# Side-chain swaps in a nanobody directed at an ADF-H domain

The target was an ADF-H domain-containing protein from Agaricomycetes.

Target sequence: MSRTVDIPQELKTALRKFRFARRDAGHAALVVKINKQKLIMEEVEQYDDISIEDLAEELPENSPRYVLLSYELIHSDGRKSFPLVLLNWAPTSSEMGLLTLHASALIDFQNTADVSKVIEVRDGAEGLTKESIDQKLLHG

Starting nanobody, numbered sequentially along the chain: QLQLVESGGGLVQAGGSLRLSCTASGSIGGAGWFRQGPGKEREFVAVITSNGGSTYYVDSVKGRFTISRDNAKNTLYLQMNSLKSEDTAVYYCAADTLENQDTGYWGKGTRVTVSS

Folding the sequences together gives this model.
Amino acid sequence: MSRTVDIPQELKTALRKFRFARRDAGHAALVVKINKQKLIMEEVEQYDDISIEDLAEELPENSPRYVLLSYELIHSDGRKSFPLVLLNWAPTSSEMGLLTLHASALIDFQNTADVSKVIEVRDGAEGLTKESIDQKLLHG
Amino acid sequence: QLQLVESGGGLVQAGGSLRLSCTASGSIGGAGWFRQGPGKEREFVAVITSNGGSTYYVDSVKGRFTISRDNAKNTLYLQMNSLKSEDTAVYYCAADTLENQDTGYWGKGTRVTVSS
């Protein structure tokens, strides 16, 4: 019998509120985990303004997370935009059962959050830098 | 840059219907309608995903309001039926861009007044 992870209505509401918040400066993030015992997704934390360095320090070294990120992108002409990105935080040191469950529910989370760009982060905090995100967003 | 322009607001009697439109200057991704009533904070009304596959509504409008989109016309709609006085508000559309999902684009709003 395959396990299905539920996305509760309150989390769906938080995702929509996050997506449509006004943005004029800084990065914002909504961090989601799977509760393995209940088989539900839960909001862990929301940051209204956080640097990528600080976000990387907040994320666990040995546990996966879905991170919906409103990223402050500075274009070469100085214009700002705030693209949505899904950081698939899945450090290789995580417990295998959690990684399997996380991977199995990724597409459902992505569709529910309505986010098209996914950035894989497997090497922990060293793999999550402003430079690495800029490169993926500016190069496609 | 994405510009959003709402239309279709007006005065209507309770029980009546209105259809709001939001025309975008370019392709839109995820989009929604929000409203702000007199003396109240802006609240979520309805959201539709980029591909139109999923819709979400605040409980107070479920069954009465329908969000839809026409991507060929870059237009978002809100069909409002069985209107109540508590639906009186300025209605705003919001959207992100389709290509990069840049957020933060809002229209200036269209006023809906429901008389009893």

All structures and effects on binding were predicted by computation, and none was measured.

## Contacts around target R19, F20 and D114

Trial 1 combined G30A and D96G in the starting design, which served as the first reference. Binder G30 had only grazed target R19, F20 and D114, while D96 formed a salt bridge with R19. When evaluated, the pair hurt predicted binding. A30 rested against target R19, but G96 made no lasting contact, and binder Q101 lost a hydrogen bond to target S116. The missing salt bridge was a plausible cause, although the swaps were not separated.

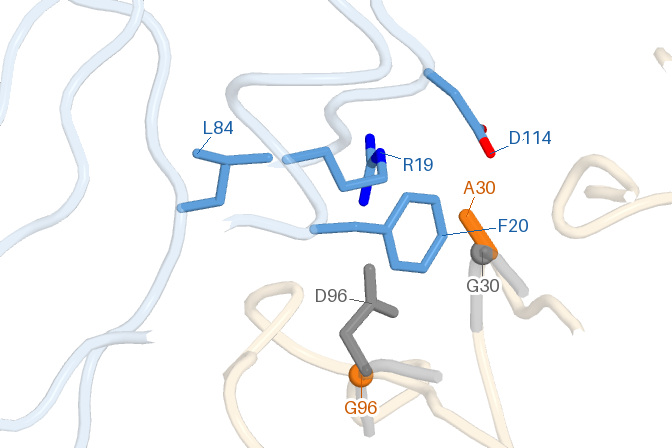
G30A and D96G beside target R19, F20, L84 and D114, with old side chains in gray, new ones in orange and target residues in blue. In every panel, a dashed line is a polar contact in that particular model; the text follows the consensus of the predictions, so the two can differ.

Trial 2 made D96Y alone, replacing the acidic partner of target R19 with an aromatic ring. Once the swap was made, the modelled interaction was undermined. Y96 lay against target R19, F20 and D114 and hydrogen-bonded to D114. However, binder T49 lost its contact with D114, and binder T103 lost a hydrogen bond to target F82. The added packing apparently could not replace these contacts and the charge pair.

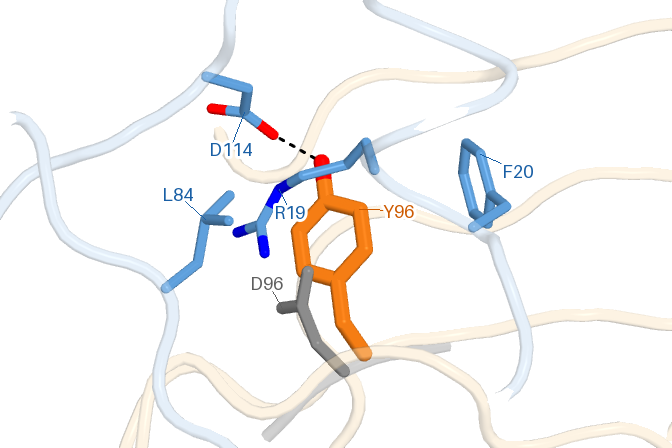
D96Y with target R19, F20, L84 and D114.

Trial 3 paired T49H with Q101V. Binder T49 had leaned on target D114, while binder Q101 hydrogen-bonded to target L84, D114 and S116 and touched V115. The effect was to reduce predicted binding sharply. The variant could not be placed reliably on the target, so this trial alone implicated neither swap in particular.

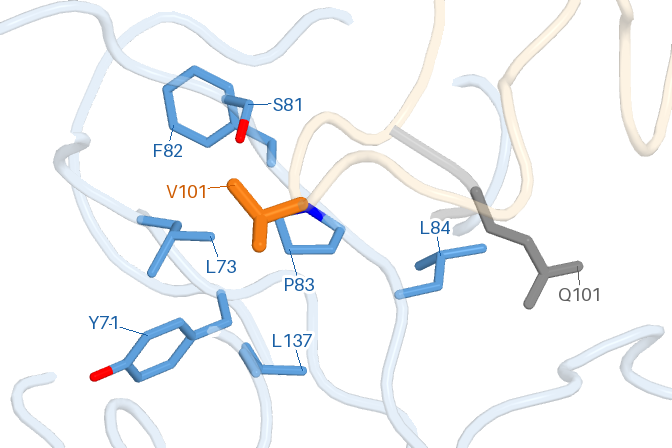
Q101V, overlaid on the earlier design's pose, near target S81, F82, P83 and L84.

Trial 4 introduced T97D and D102E. Binder T97 had no persistent target contact, and D102 sat against target S81. The predicted binding call was a loss. D97 remained unengaged, while E102 gained a salt bridge with target R79 and a hydrogen bond to S81. Its binder neighbor Q101, however, lost contact with target V115 and the backbones of D114 and S116, suggesting that a disturbed loop outweighed the new bonds.

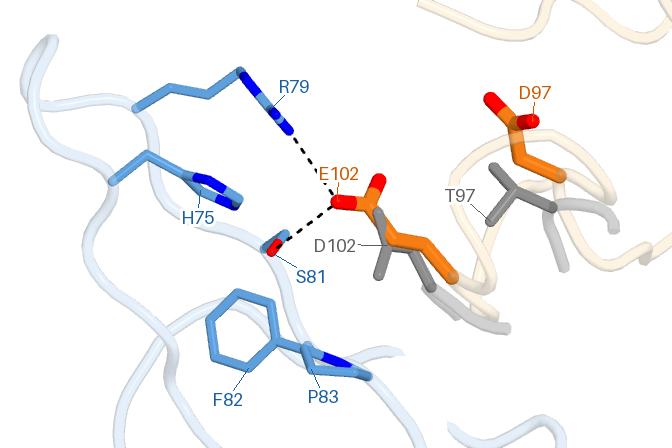
D102E and T97D, shown with target H75, R79, S81, F82 and P83.

Trial 5 made A94F, enlarging a small binder side chain that touched target F20. As a result, predicted affinity decreased steeply. No dependable binding arrangement emerged. Because binder F34, V47 and W106 also surrounded target F20 in the reference, there was probably too little room for another ring.

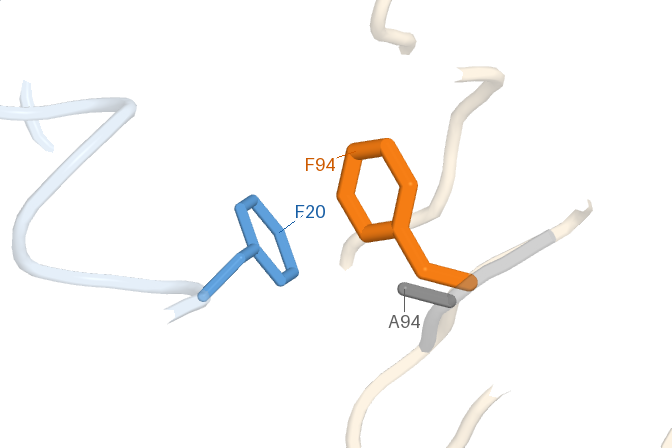
A94F beside target F20.

Trial 6 combined S50K and T103F. Binder S50 had hydrogen-bonded to target D114, and binder T103 to the backbone of target F82, each through both main chain and side chain. On evaluation, the pair badly hurt computed binding. The position of the nanobody became uncertain. Both swaps traded a small hydroxyl-bearing residue for a much larger one, and either could have been responsible.

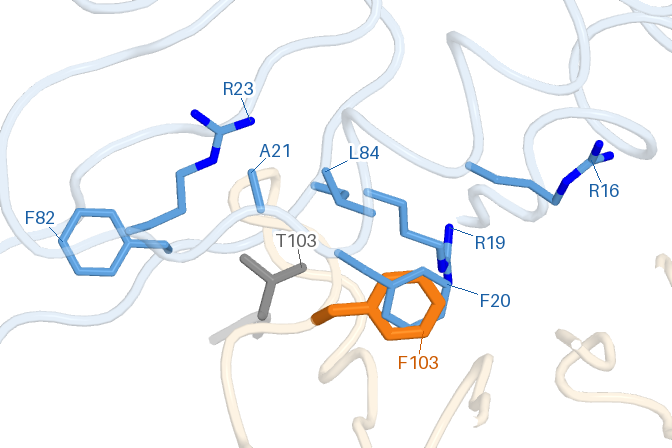
T103F, overlaid on the earlier design's pose, near target R19, F20, R23, F82 and L84.

## The target strand at S81

Trial 7 joined Y56K with D102E. Binder Y56 had packed against target R16, and binder D102 against target S81. With both swaps made, the predicted interaction was strengthened, and this variant became the reference. K56 made no sustained contact, whereas E102 hydrogen-bonded to target S81 and lay along S81 and P83. The longer acid offered a possible explanation, but this trial could not divide the credit.

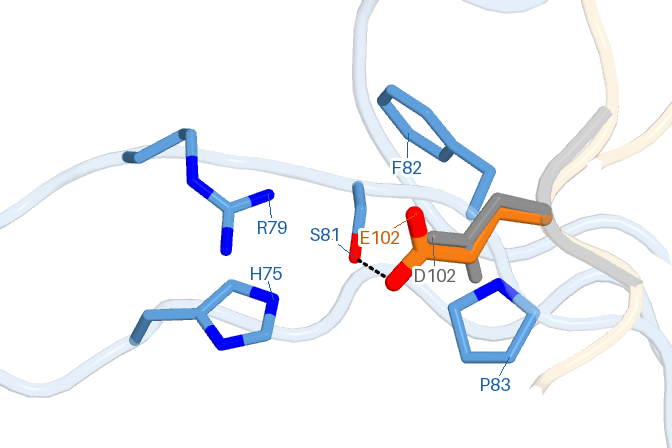
D102E with target H75, R79, S81, F82 and P83.

Trial 8 made the reversal E102D, shortening the side chain that spanned target S81 and P83 while keeping binder K56. What this did was reduce predicted binding. D102 still touched target S81 and bonded to the backbone of F82, but it gave up the S81 hydrogen bond and the P83 contact. Glutamate therefore mattered in this background, probably through its extra reach. The loss in trial 4 may thus have reflected T97D or the absence of Y56K.

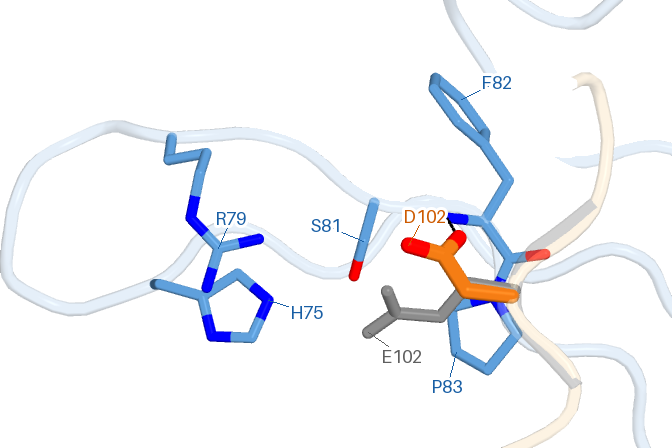
E102D with target H75, R79, S81, F82 and P83.

## Target D114 and its neighbors

Trial 9 made G30E at the binder glycine that brushed target R19, F20 and D114. The call on modelled binding was a loss. E30 packed against R19 and F20 and formed a salt bridge with R19, but it also brought its negative charge close to target D114, which lost its contact with binder T49. Repulsion may have outweighed the new bridge. Crowding was also possible, since the variant carrying A30 had fared worse too.

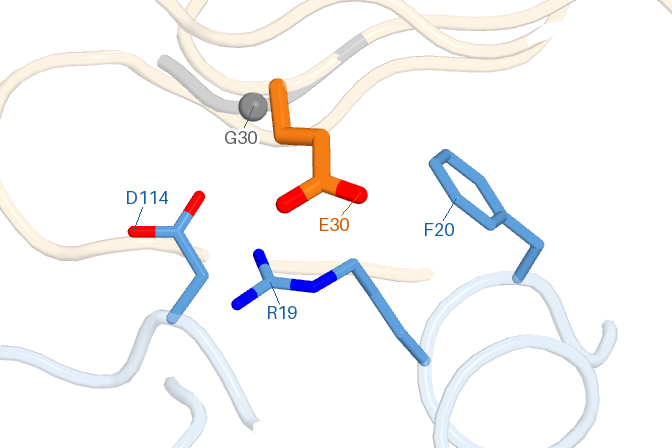
G30E among target R19, F20 and D114.

Trial 10 made Q101A. In the reference, binder Q101 paired its backbone with that of target L84, bonded through its side chain to the backbones of D114 and S116, and packed against V115 and S116. Following the swap, expected affinity fell greatly. No reliable pose was found. Alanine could in principle keep the backbone pairing, so the missing glutamine side chain was the likely cause.

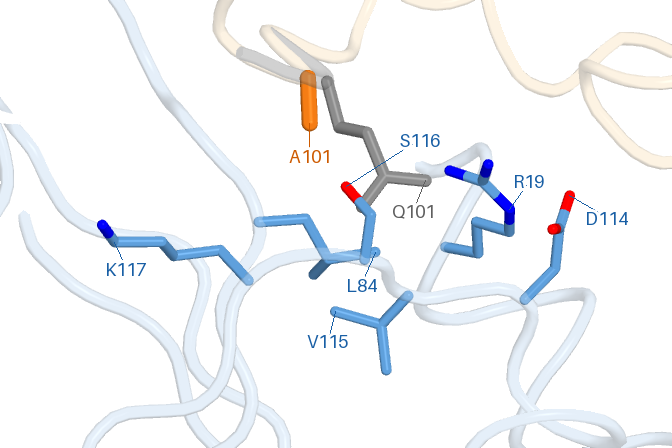
Q101A near target L84, D114, V115 and S116.

Trial 11 tested Q101V alone, putting a branched hydrophobic group in place of the amide that bonded to target D114 and S116. Binding was evaluated for this swap, which severely hurt it in the prediction. The complex again lacked a trustworthy geometry. Nonpolar bulk seemed no substitute for the hydrogen bonds, and this swap could by itself have accounted for trial 3.

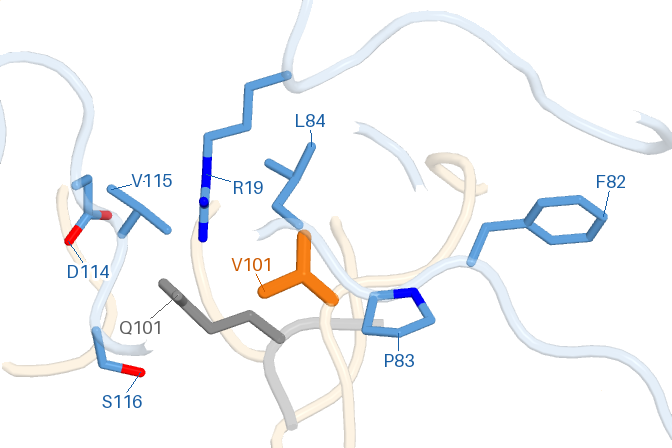
Q101V near target F82, P83, L84, D114, V115 and S116.

Trial 12 tested T49H alone, at the binder threonine resting on target D114. Once histidine was in place, the computed interaction was strengthened, and H49 joined K56 and E102 in the reference. H49 kept the packing against target D114 and added hydrogen bonds to D114 and the backbone of N111. Its imidazole ring probably reached polar partners that threonine could not, a benefit hidden when it accompanied Q101V.

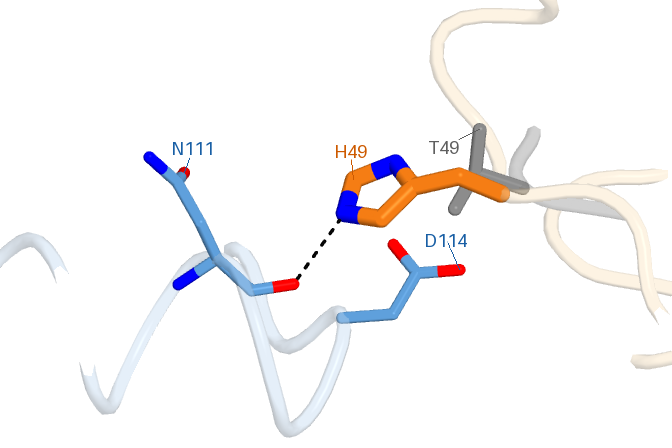
T49H beside target N111 and D114.

## The patch formed by target R23, F82 and L84

Trial 13 made T103I. Binder T103 had held the backbone of target F82 through both its main chain and its hydroxyl. The swap boosted predicted binding and was carried into the reference. I103 retained the main-chain bond and, although it lacked the hydroxyl, nestled against target R23, F82 and L84. Covering this largely nonpolar patch appeared to be worth more than the side-chain hydrogen bond.

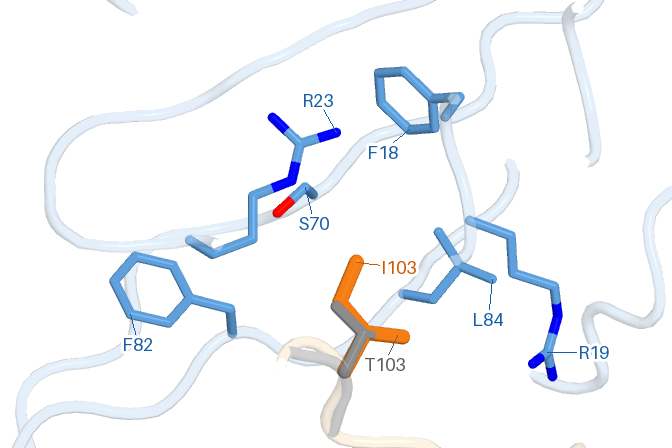
T103I among target F18, R19, R23, S70, F82 and L84.

Trial 14 combined D96R and I103V. Binder D96 had bridged to target R19, and binder I103 had covered target R23, F82 and L84. The predicted binding call for the pair was a loss. R96 formed a salt bridge with target D114 but sat near the similarly charged R19, and V103 no longer reached R23. Binder Q101 also lost its bonds to the target backbone at D114 and S116. Any of these changes could have offset the gains, which included a contact between binder E102 and target F82.

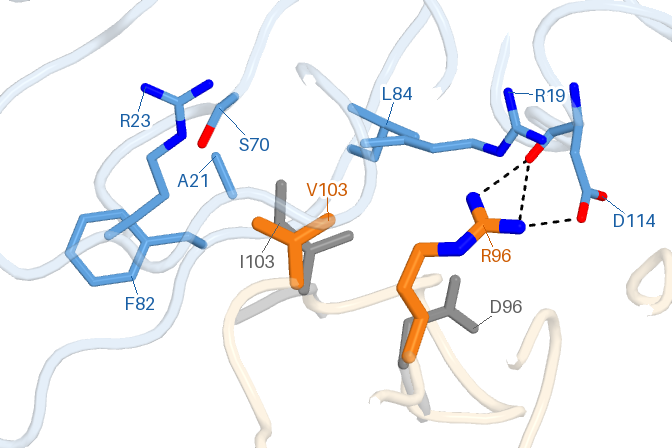
I103V and D96R with target R19, R23, F82, L84 and D114.

Trial 15 made I103S, placing a small polar residue where isoleucine had met target R23, F82 and L84. As a result, modelled affinity decreased. S103 kept the main-chain bond, restored a hydroxyl bond to the backbone of target F82 and still touched L84, but it no longer packed against R23 or F82. This supported the inference that nonpolar coverage mattered more here than an extra hydrogen bond.

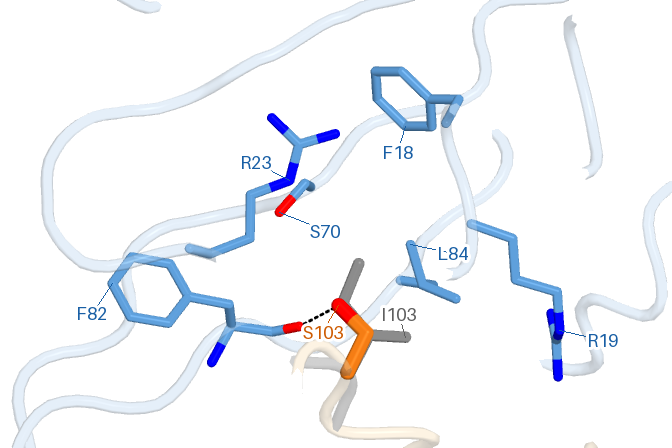
I103S among target F18, R19, R23, S70, F82 and L84.

## The target loop from D114 to S116 and the surface near F20

Trial 16 made Q101N, keeping the amide but removing a methylene from the binder residue that engaged target L84, D114, V115 and S116. When evaluated, the swap greatly hurt predicted binding. N101 kept hydrogen bonds to target L84 and S116 but lost the D114 bond and the V115 contact. Farther away, binder W106 no longer rested on target R22. The site seemed to require the length of glutamine as well as its amide.

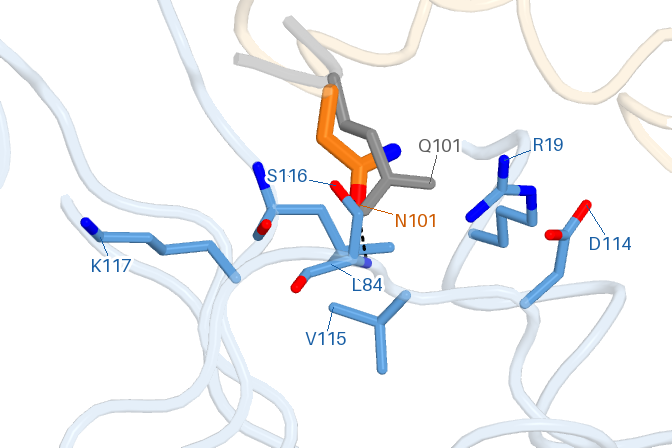
Q101N near target L84, D114, V115 and S116.

Trial 17 paired Q101F with G104R. Binder Q101 had linked target L84 to the loop from D114 to S116, whereas binder G104 only skimmed target A21 and R23. Once both swaps were made, the predicted interaction was severely undermined. No credible pose remained to explain the result. Removal of the glutamine fitted the earlier losses at that position, and the effect of G104R stayed unknown.

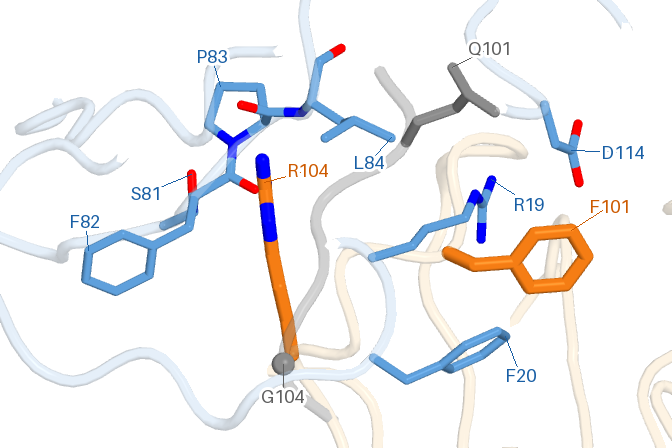
Q101F and G104R, overlaid on the earlier design's pose, near target R19, F20, F82, L84 and D114.

Trial 18 combined S50R and A94G. Binder S50 had hydrogen-bonded to target D114, and binder A94 had touched target F20. Together the swaps reduced computed binding by a wide margin. The nanobody could not be positioned with confidence. Arginine may have been too long for the close approach to D114, or glycine may have left a gap beside F20, but neither swap was tested alone.

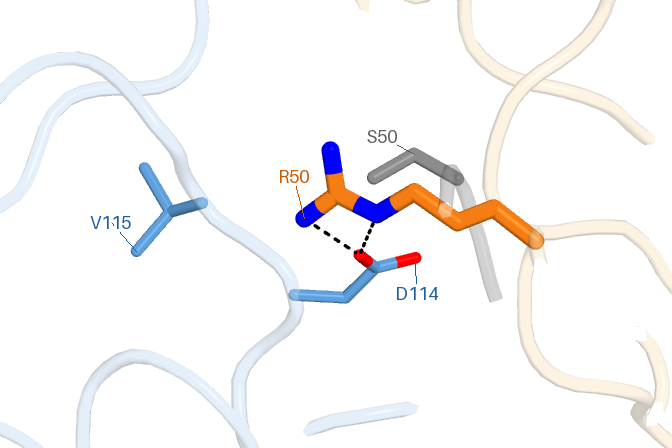
S50R beside target D114 and V115.

## The whole interface

The best design came from trial 13 and carried T49H, Y56K, D102E and T103I. Its predicted binding was far better than that of the starting nanobody, and its interface was modelled with confidence.

Final sequence: QLQLVESGGGLVQAGGSLRLSCTASGSIGGAGWFRQGPGKEREFVAVIHSNGGSTKYVDSVKGRFTISRDNAKNTLYLQMNSLKSEDTAVYYCAADTLENQEIGYWGKGTRVTVSS

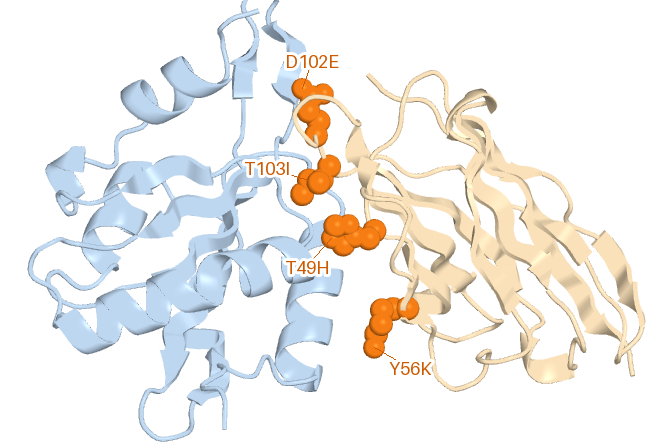
The final complex, with the target in pale blue, the binder in pale orange and the side chains changed by T49H, Y56K, D102E and T103I as orange spheres.

The predictions favored a binder loop that paired its backbone with target F82 and L84 and carried side chains of the appropriate reach. Glutamine at binder position 101 was the clearest requirement, since alanine, valine and even asparagine each caused a large predicted loss. Position 102 favored glutamate over aspartate beside target S81 and P83, and position 103 favored hydrophobic isoleucine over threonine or serine. At binder position 49, histidine was preferred to threonine, reaching target N111 while resting on D114. Y56K was carried along without evidence of a benefit of its own.

The predictions also favored keeping binder D96 opposite target R19, glycine at binder position 30, and the small binder A94 among F34, V47 and W106 around target F20. Binder S50 appeared worth retaining beside target D114, although it was changed only in pairs. The changes to avoid were added bulk at position 94, an acid at position 30, loss of the acid at position 96, and new contacts gained at the expense of the hydrogen bonds made by Q101.